Designing a minibinder against the beta-barrel protein YwiB

This site mixes greasy and aromatic side chains with charged ones, so a binder must cover nonpolar surface without stranding polar groups away from water. The target is YwiB from Jeotgalicoccus, possibly just one domain of it, and the binder is a helical protein of 93 residues. All structures and interface effects described here are computed, and none is measured.

Target sequence: MVVRQTYKLTQVVATSTENKRFEQTLDVNVKTKKGSTYYLYTEALDEHKLKCVLKVEENRVKIRRRGVINMNFTFVKDTLTDTFYESLAGRHHFFVHTNDIQLNDNVIHIDYDLYEGDEKLGNYKYTLKKEEK

Starting binder: DAEELEKEIFKLFRKIMSAVDNADLHTLIQMIFRMIMRTMKRRREENGDEEAYREALKKLISFLEELEEAVEDNPNDVIIYLEYLKRIREESQ

In silico complex, binder last:
């Protein structure tokens, strides 16, 4: 069953030199399939697009982005996972440490730290919140 | 001198990062910049060639000045420069 709904995506990036907030309103297709819920959306970057899939599983959340940047994130609370960012600039290996995941009917919130090698790039807060009518 | 060039690079970099309009592009640019600086400093230490290091810093400044102008006009134009960032990284090795 597929349901199309409006969500607000907020991403907060905190590094040693800045704290920056990115916001956008998204049309999200929500699909529930035996044990998993999928959130499908597209981020527009002028003429460029990132096709995104967020998948909620029993004990983890996965985010895939495809377009000018390709990546796959796996978030497991209190766990270090790895991922790759791929673009015209090349392929880059990151480690993701998930600090917290909060899931309810209206909000997906993921708090994580991103590392390149031993070096922390910053703290990231990803919040996908259903807009109320 | 090298320290002044490094200060100018970080000043330009902070301006670029504050203009970038997408969280994933922001992360990508930050990481590539860190890799470039790390590689340049490693080569300086290994080779002991201060003039080569200063010339590399000057090239990076010229590139960052162009990038800063581009993202000031349109933040997503950083995408156009991704291939140039790859080239700079490769030349630093």
């Amino acid at each position: 069953m597929v349901v199309r709904q409006t969500y607000k995506l907020t991403q907060v990036v905190a590094t040693s030199t800045e704290n920056k907030r990115f916001e956008q309103t998204l049309d999200v297709n929500v699909k529930t399939k035996k044990g998993s819920t999928y959130y499908l959306y597209t981020e527009a970057l002028d003429e460029h697009k990132l096709k995104c899939v967020l998948k909620v599983e029993e004990n983890r959340v996965k985010i895939r982005r495809r377009g000018v940047i390709n990546m796959n994130f796996t978030f497991v609370k209190d766990t270090l996972t790895d991922t790759f960012y791929e673009s015209l600039a090349g392929r880059h290996h990151f480690f993701v440490h998930t600090n917290d995941i909060q899931l309810n009917d209206n909000v997906i919130h993921i708090d994580y730290d991103l590392y390149e090698g031993d070096e922390k790039l910053g703290n990231y807060k990803y919040t996908l919140k259903k807009e109320e009518k | 001198d090298a320290e002044e060039l490094e200060k100018e690079i970080f000043k330009l970099f902070r301006k670029i990062m504050s203009a970038v309009d997408n969280a994933d592009l922001h992360t990508l640019i930050q990481m590539i910049f860190r890799m470039i600086m790390r590689t340049m400093k490693r080569r300086r230490e290994e080779n002991g060639d201060e003039e080569a290091y200063r010339e590399a810093l000057k090239k990076l400044i010229s590139f960052l000045e162009e990038l800063e102008e581009a993202v000031e006009d349109n933040p997503n134009d950083v995408i156009i420069y991704l291939e140039y960032l790859k080239r700079i990284r490769e030349e630093s090795q």

Each step mutates the current lead, the best binder so far, and is judged against it.

Problem 1. In binder helix 2, L28 rests against target I69, Y85 and H92, and I32 against H92. What does L28F+I32F do?

Solution. It is predicted to be harmful. F28 trades H92 for target S87, F32 moves to target A89, and binder T27 loses its hydrogen bond to target Y124. The rings may crowd the helix, though neither is tested alone.

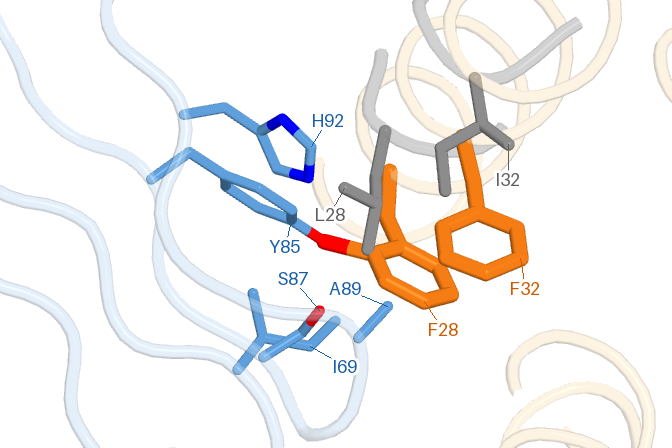
L28F+I32F near target I69, Y85, S87, A89 and H92, with old side chains gray, new ones orange and target residues blue. Throughout, dashed lines are the polar contacts of just the one model drawn; only those that persist from model to model count as bonds in the text.

Problem 2. K86 in binder helix 4 touches target A89. How does the charge reversal K86E fare?

Solution. The prediction is harmless, and the lead stays. E86 touches target L88 and A89. Neither is charged, which may explain why either sign is tolerated.

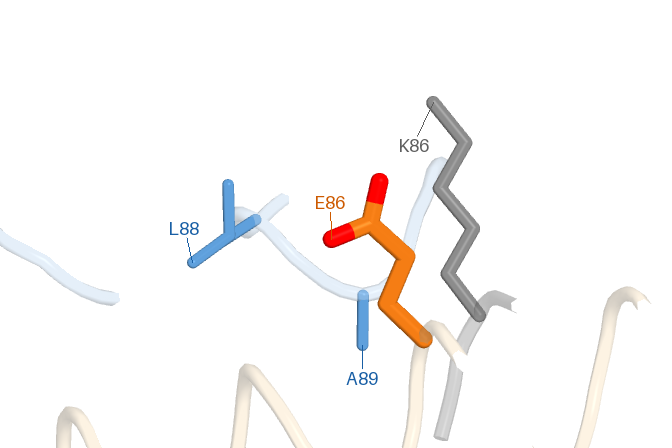
K86E beside target L88 and A89.

Problem 3. Binder I32 leans on target H92. What follows from I32L alone?

Solution. No real change is predicted. L32 shifts to target A89, suggesting that this position's contact with H92 is dispensable.

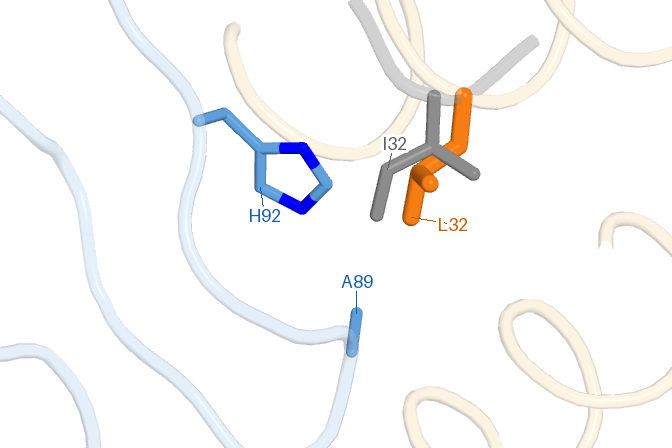
I32L with target A89 and H92.

Problem 4. Binder V20, in the loop before helix 2, makes a backbone hydrogen bond to target K20. What does V20E bring?

Solution. A predicted loss. E20 keeps the backbone bond but forms no salt bridge with the lysine, and binder Q30 loses its bond to the backbone of target L121. A longer side chain may unsettle the loop.

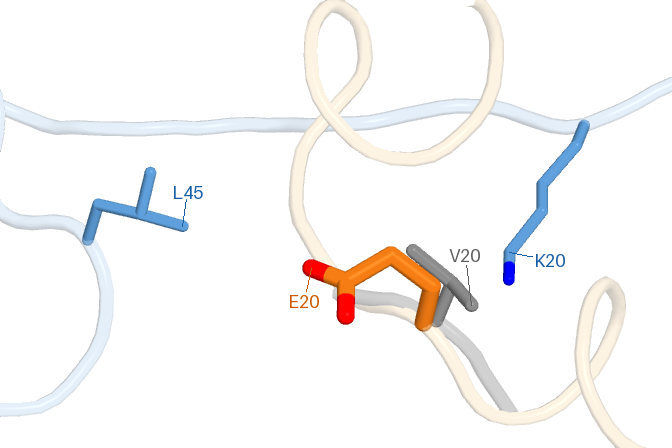
V20E near target K20 and L45.

Problem 5. What if the same valine, bonded to target K20, undergoes V20W?

Solution. This is predicted to be harmful. W20 lies against target D46, and binder positions 17, 18 and 20 all lose their backbone bonds to K20. Both replacements suggest that this loop prefers a compact residue.

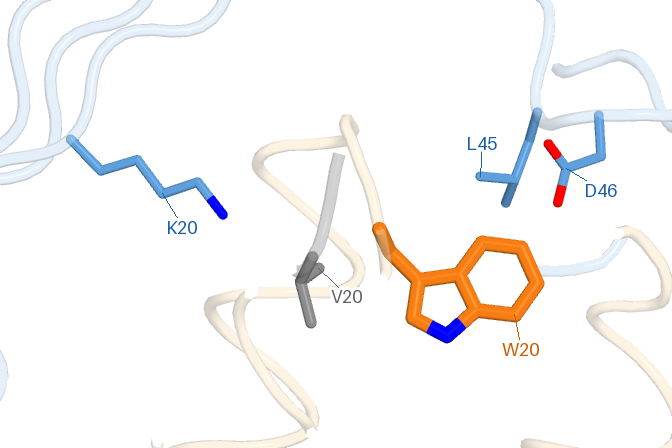
V20W among target K20, L45 and D46.

Problem 6. N74, in the binder loop before helix 4, hydrogen-bonds to target D46. What is the effect of N74L?

Solution. The predicted loss is large, and the binder can no longer be placed reliably on the target. Leucine's side chain cannot hydrogen-bond to the carboxylate and may also alter the loop, but without a dependable structure the cause is uncertain.

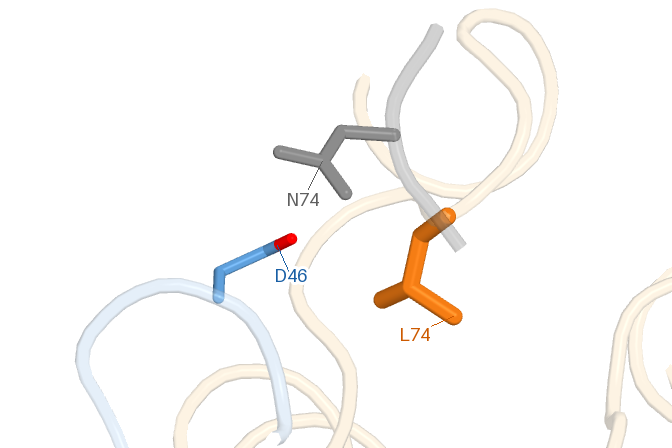
N74L laid onto the earlier design's pose, beside target D46.

Problem 7. M31 in binder helix 2 meets target H92, F94 and E116. How does M31Y compare?

Solution. It is predicted to be helpful and becomes the current lead. Y31 keeps the same partners, and its ring plausibly fits the aromatic pair better while offering a polar tip near the glutamate. Binder V78 also gains contacts with target L45, H48 and V68, but it did so in step 2 without benefit.

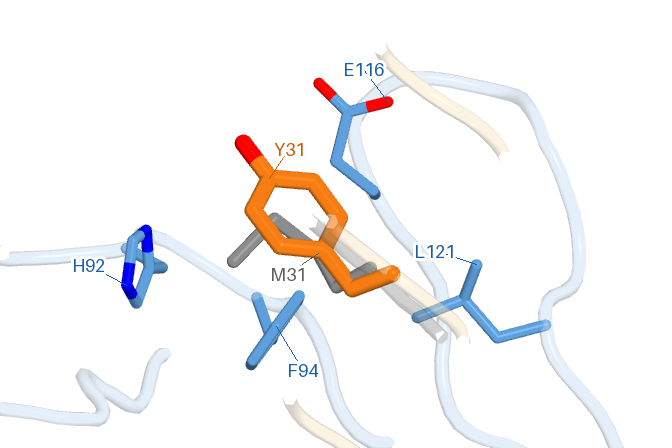
M31Y with target H92, F94, E116 and L121.

Problem 8. E83 in binder helix 4 only grazes target L88. Does E83L matter?

Solution. It is predicted to be harmless and is not kept. L83 remains just as peripheral, so its greasy side chain probably covers little.

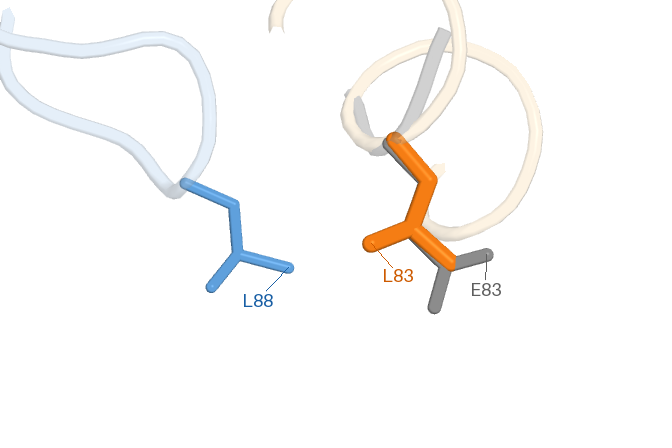
E83L near target L88.

Problem 9. M17 in binder helix 1 bonds through its backbone to target K20, while T27 in helix 2 touches target Y85 and hydrogen-bonds to Y124. What comes of M17W+T27I?

Solution. The pair gives a predicted loss. W17 merely brushes target E18 and K20, and I27 contacts target L114 and Y124 but has no hydroxyl to bond with. Either missing hydrogen bond could be responsible.

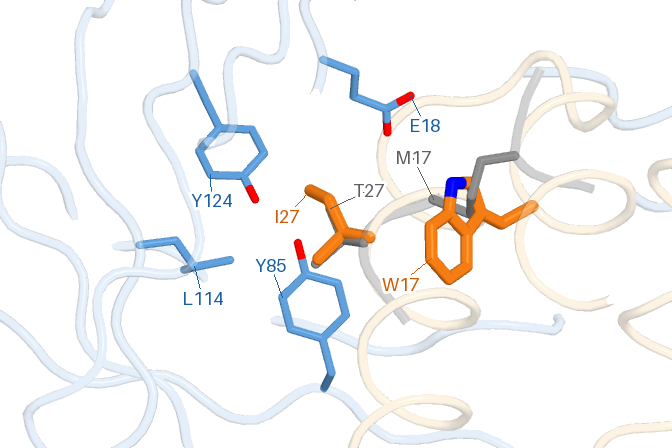
M17W+T27I with target E18, Y85, L114 and Y124.

Problem 10. L85 in binder helix 4 sits at the fringe of target A89. What does L85F do?

Solution. The mutation is predicted to be harmful. F85 finds no lasting partner, and binder D24 loses packing against target Y85. The ring may disturb the binder's own helices, although the contacts do not establish this.

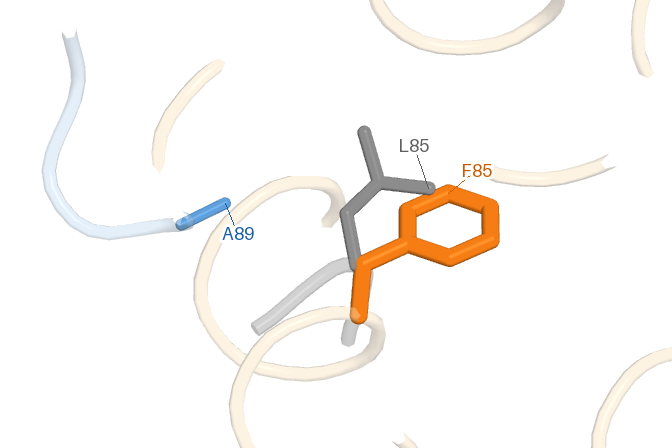
L85F near target A89.

Problem 11. Q30 in binder helix 2 touches target T15 and bonds to the backbone of L121, while L82 in helix 4 lies against target V68, S87 and L88. How does Q30N+L82S fare?

Solution. Together they are predicted to be harmless, leaving the lead in place. N30 hardly reaches its partners, and S82 touches target L88 and A89. Binder Y31 gains target L121, which might offset the shorter side chains.

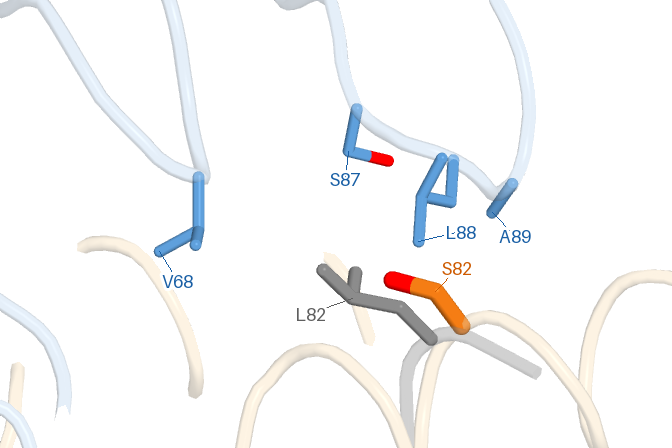
L82S with target V68, S87, L88 and A89.

Problem 12. A19 in binder helix 1 skims target K20. What about A19F?

Solution. Neither gain nor loss is predicted. F19 makes no consistent target contact, so its extra surface seems to go unused.

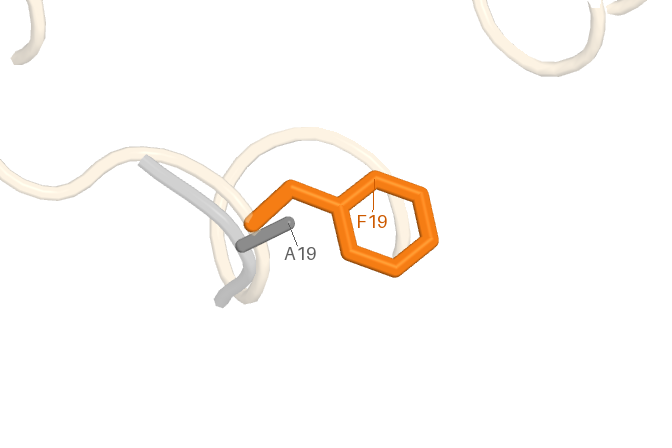
A19F, with no target residue close enough to draw.

Problem 13. In binder helix 2, L25 lightly touches target I69, and Y31 meets target H92, F94 and E116. What results from L25Q+Y31F?

Solution. A predicted loss results. Q25 grazes target L45, and F31 keeps F94 but exchanges H92 and E116 for target Y85 and L121. Binder D24 also loses its bond to Y85. The tyrosine hydroxyl may help position the helix, but L25Q could equally be the cause.

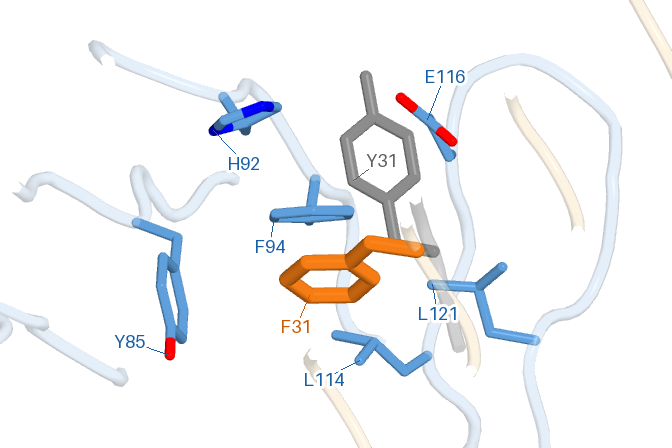
Y31F among target Y85, H92, F94, L114, E116 and L121.

Problem 14. D24 in binder helix 2 forms a salt bridge with target R65 and a hydrogen bond to Y85, while sitting near the like-charged E43. How does D24N compare?

Solution. Harm is predicted. N24 touches target R65 and M71 but has neither the salt bridge nor the hydrogen bond. Those losses apparently outweigh any relief from repulsion.

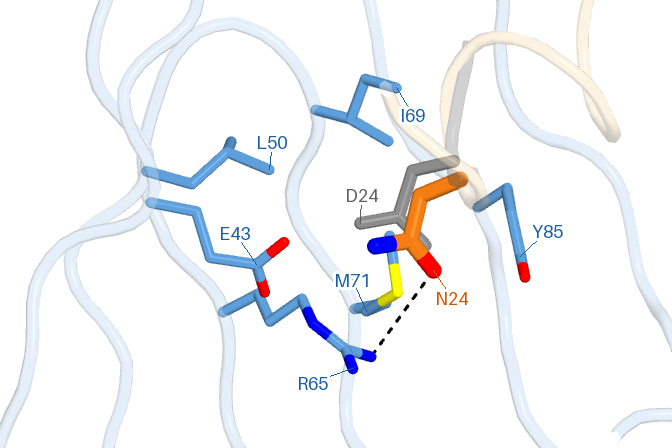
D24N with target E43, L50, R65, I69, M71 and Y85.

Problem 15. Binder N74 hydrogen-bonds to target D46, which N76 in the same loop only brushes. What does N74D+N76E do?

Solution. It brings a large predicted loss. Both new carboxylates sit near D46, and the hydrogen bond disappears. Charge repulsion is a likely cause, though its share cannot be divided between the mutations.

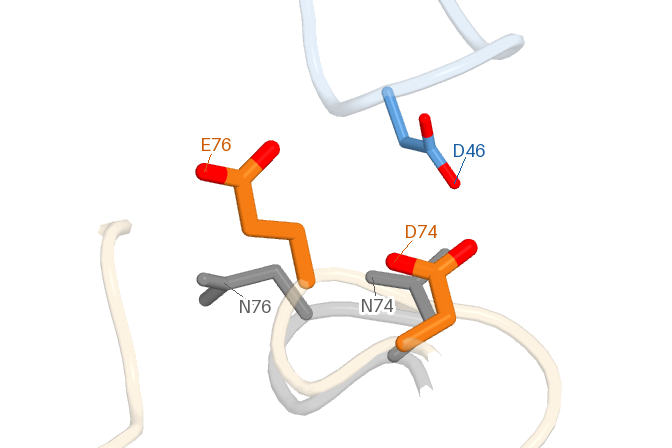
N74D+N76E beside target D46.

Problem 16. Binder Q30 touches target T15 and bonds to the backbone of L121, while binder E83 grazes target L88. What does Q30Y+E83V bring?

Solution. A predicted gain, and both mutations enter the current lead. Y30 lies against T15 and L121 and hydrogen-bonds to target S16, while binder Y31 also reaches L121. V83 stays peripheral. The new ring is the more plausible contributor, but neither mutation is tested alone.

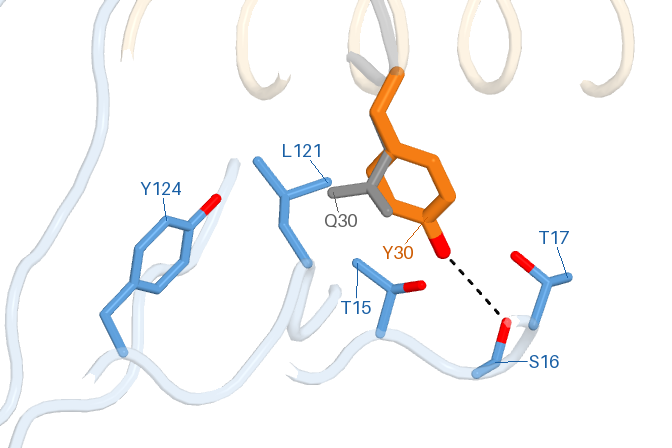
Q30Y with target T15, S16, T17, L121 and Y124.

Problem 17. D21, in the binder loop before helix 2, has slight contact with target F22. Does D21S matter?

Solution. It is predicted to be harmless and is not adopted. S21 remains marginal. Binder N74 loses its bond to target D46, as in the neutral steps 11 and 12, so that bond alone probably cannot explain the large losses involving position 74.

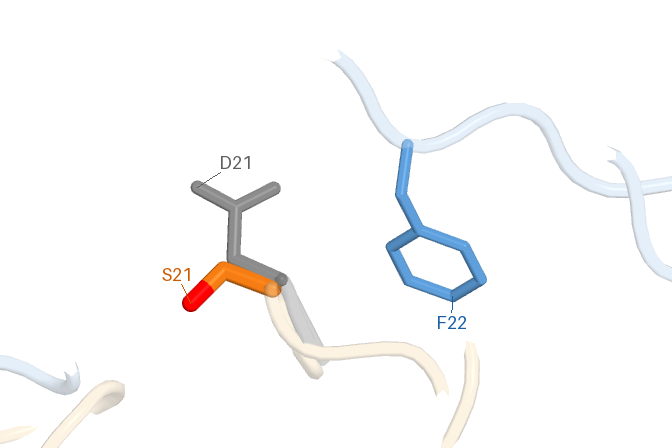
D21S near target F22.

Problem 18. Binder M17 makes a backbone bond to target K20, and A23, at the start of helix 2, nestles against target Q11 and F22. What follows from M17S+A23P?

Solution. The combination is predicted to be harmful. P23 keeps both partners, but S17 loses the backbone bond, and binder D21 comes near the like-charged target D46. The loop may have shifted, and either mutation could be responsible.

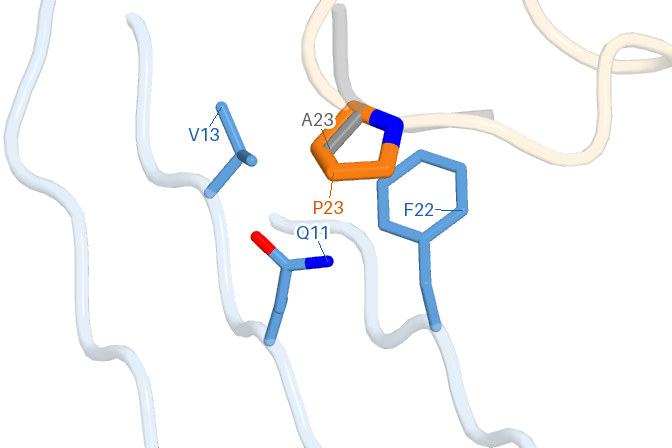
A23P with target Q11, V13 and F22.

Problem 19. Binder A23 touches target Q11 and F22. Binder D24 contacts target I69 and M71, forms a salt bridge with R65 and hydrogen-bonds to Y85, with E43 nearby. How does A23M+D24Q fare?

Solution. The pair is predicted to be harmless, and the lead stands. M23 additionally reaches target Y124. Q24 gives up the salt bridge but adds target L50 and, unlike N24, keeps the bond to Y85. That bond, the added packing or both may compensate.

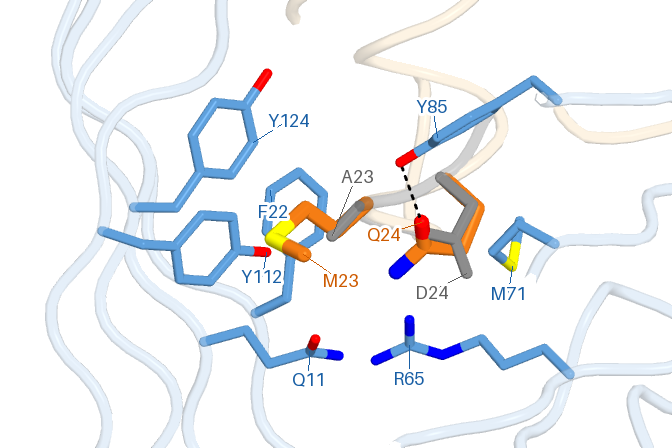
A23M+D24Q with target Q11, F22, R65, M71, Y85, Y112 and Y124.

The best design carries Q30Y+M31Y+E83V. It shows a large predicted gain over the start, with a confidently modelled interface.

Final binder: DAEELEKEIFKLFRKIMSAVDNADLHTLIYYIFRMIMRTMKRRREENGDEEAYREALKKLISFLEELEEAVEDNPNDVIIYLVYLKRIREESQ

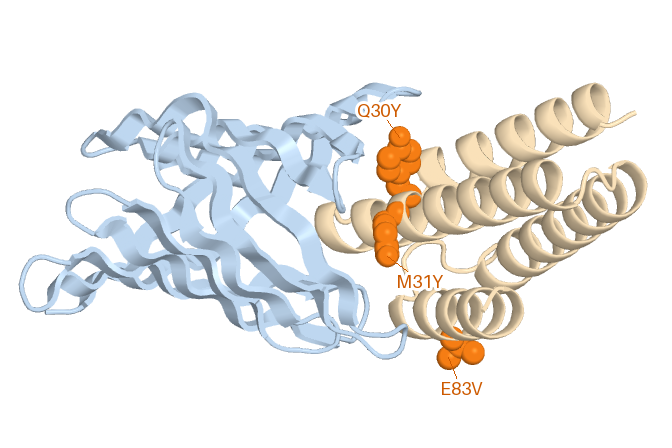
The final complex, with the target pale blue, the binder pale orange and the side chains that differ from the start as orange spheres.

The predictions favor an interface carried by binder helix 2. They support tyrosine at 31, against target H92, F94 and E116, and less directly tyrosine at 30, beside target T15, S16 and L121. Position 24 suits aspartate, which engages target R65 and Y85, while glutamine is tolerated alongside M23. Binder T27 and L28 are best retained, although the evidence comes from paired mutations. Binder R34 and R38 form salt bridges with the target's acidic E116 and E119 patch, but are untested.

In the binder's loops, the predictions favor compact valine at 20, with backbone bonds to target K20 preserved, and asparagine at 74, facing target D46. They argue against leucine at 74, acids at both 74 and 76, and phenylalanine at 85 or at both 28 and 32. Extra greasy surface at marginal binder positions such as 19 and 83 brings no predicted gain on its own.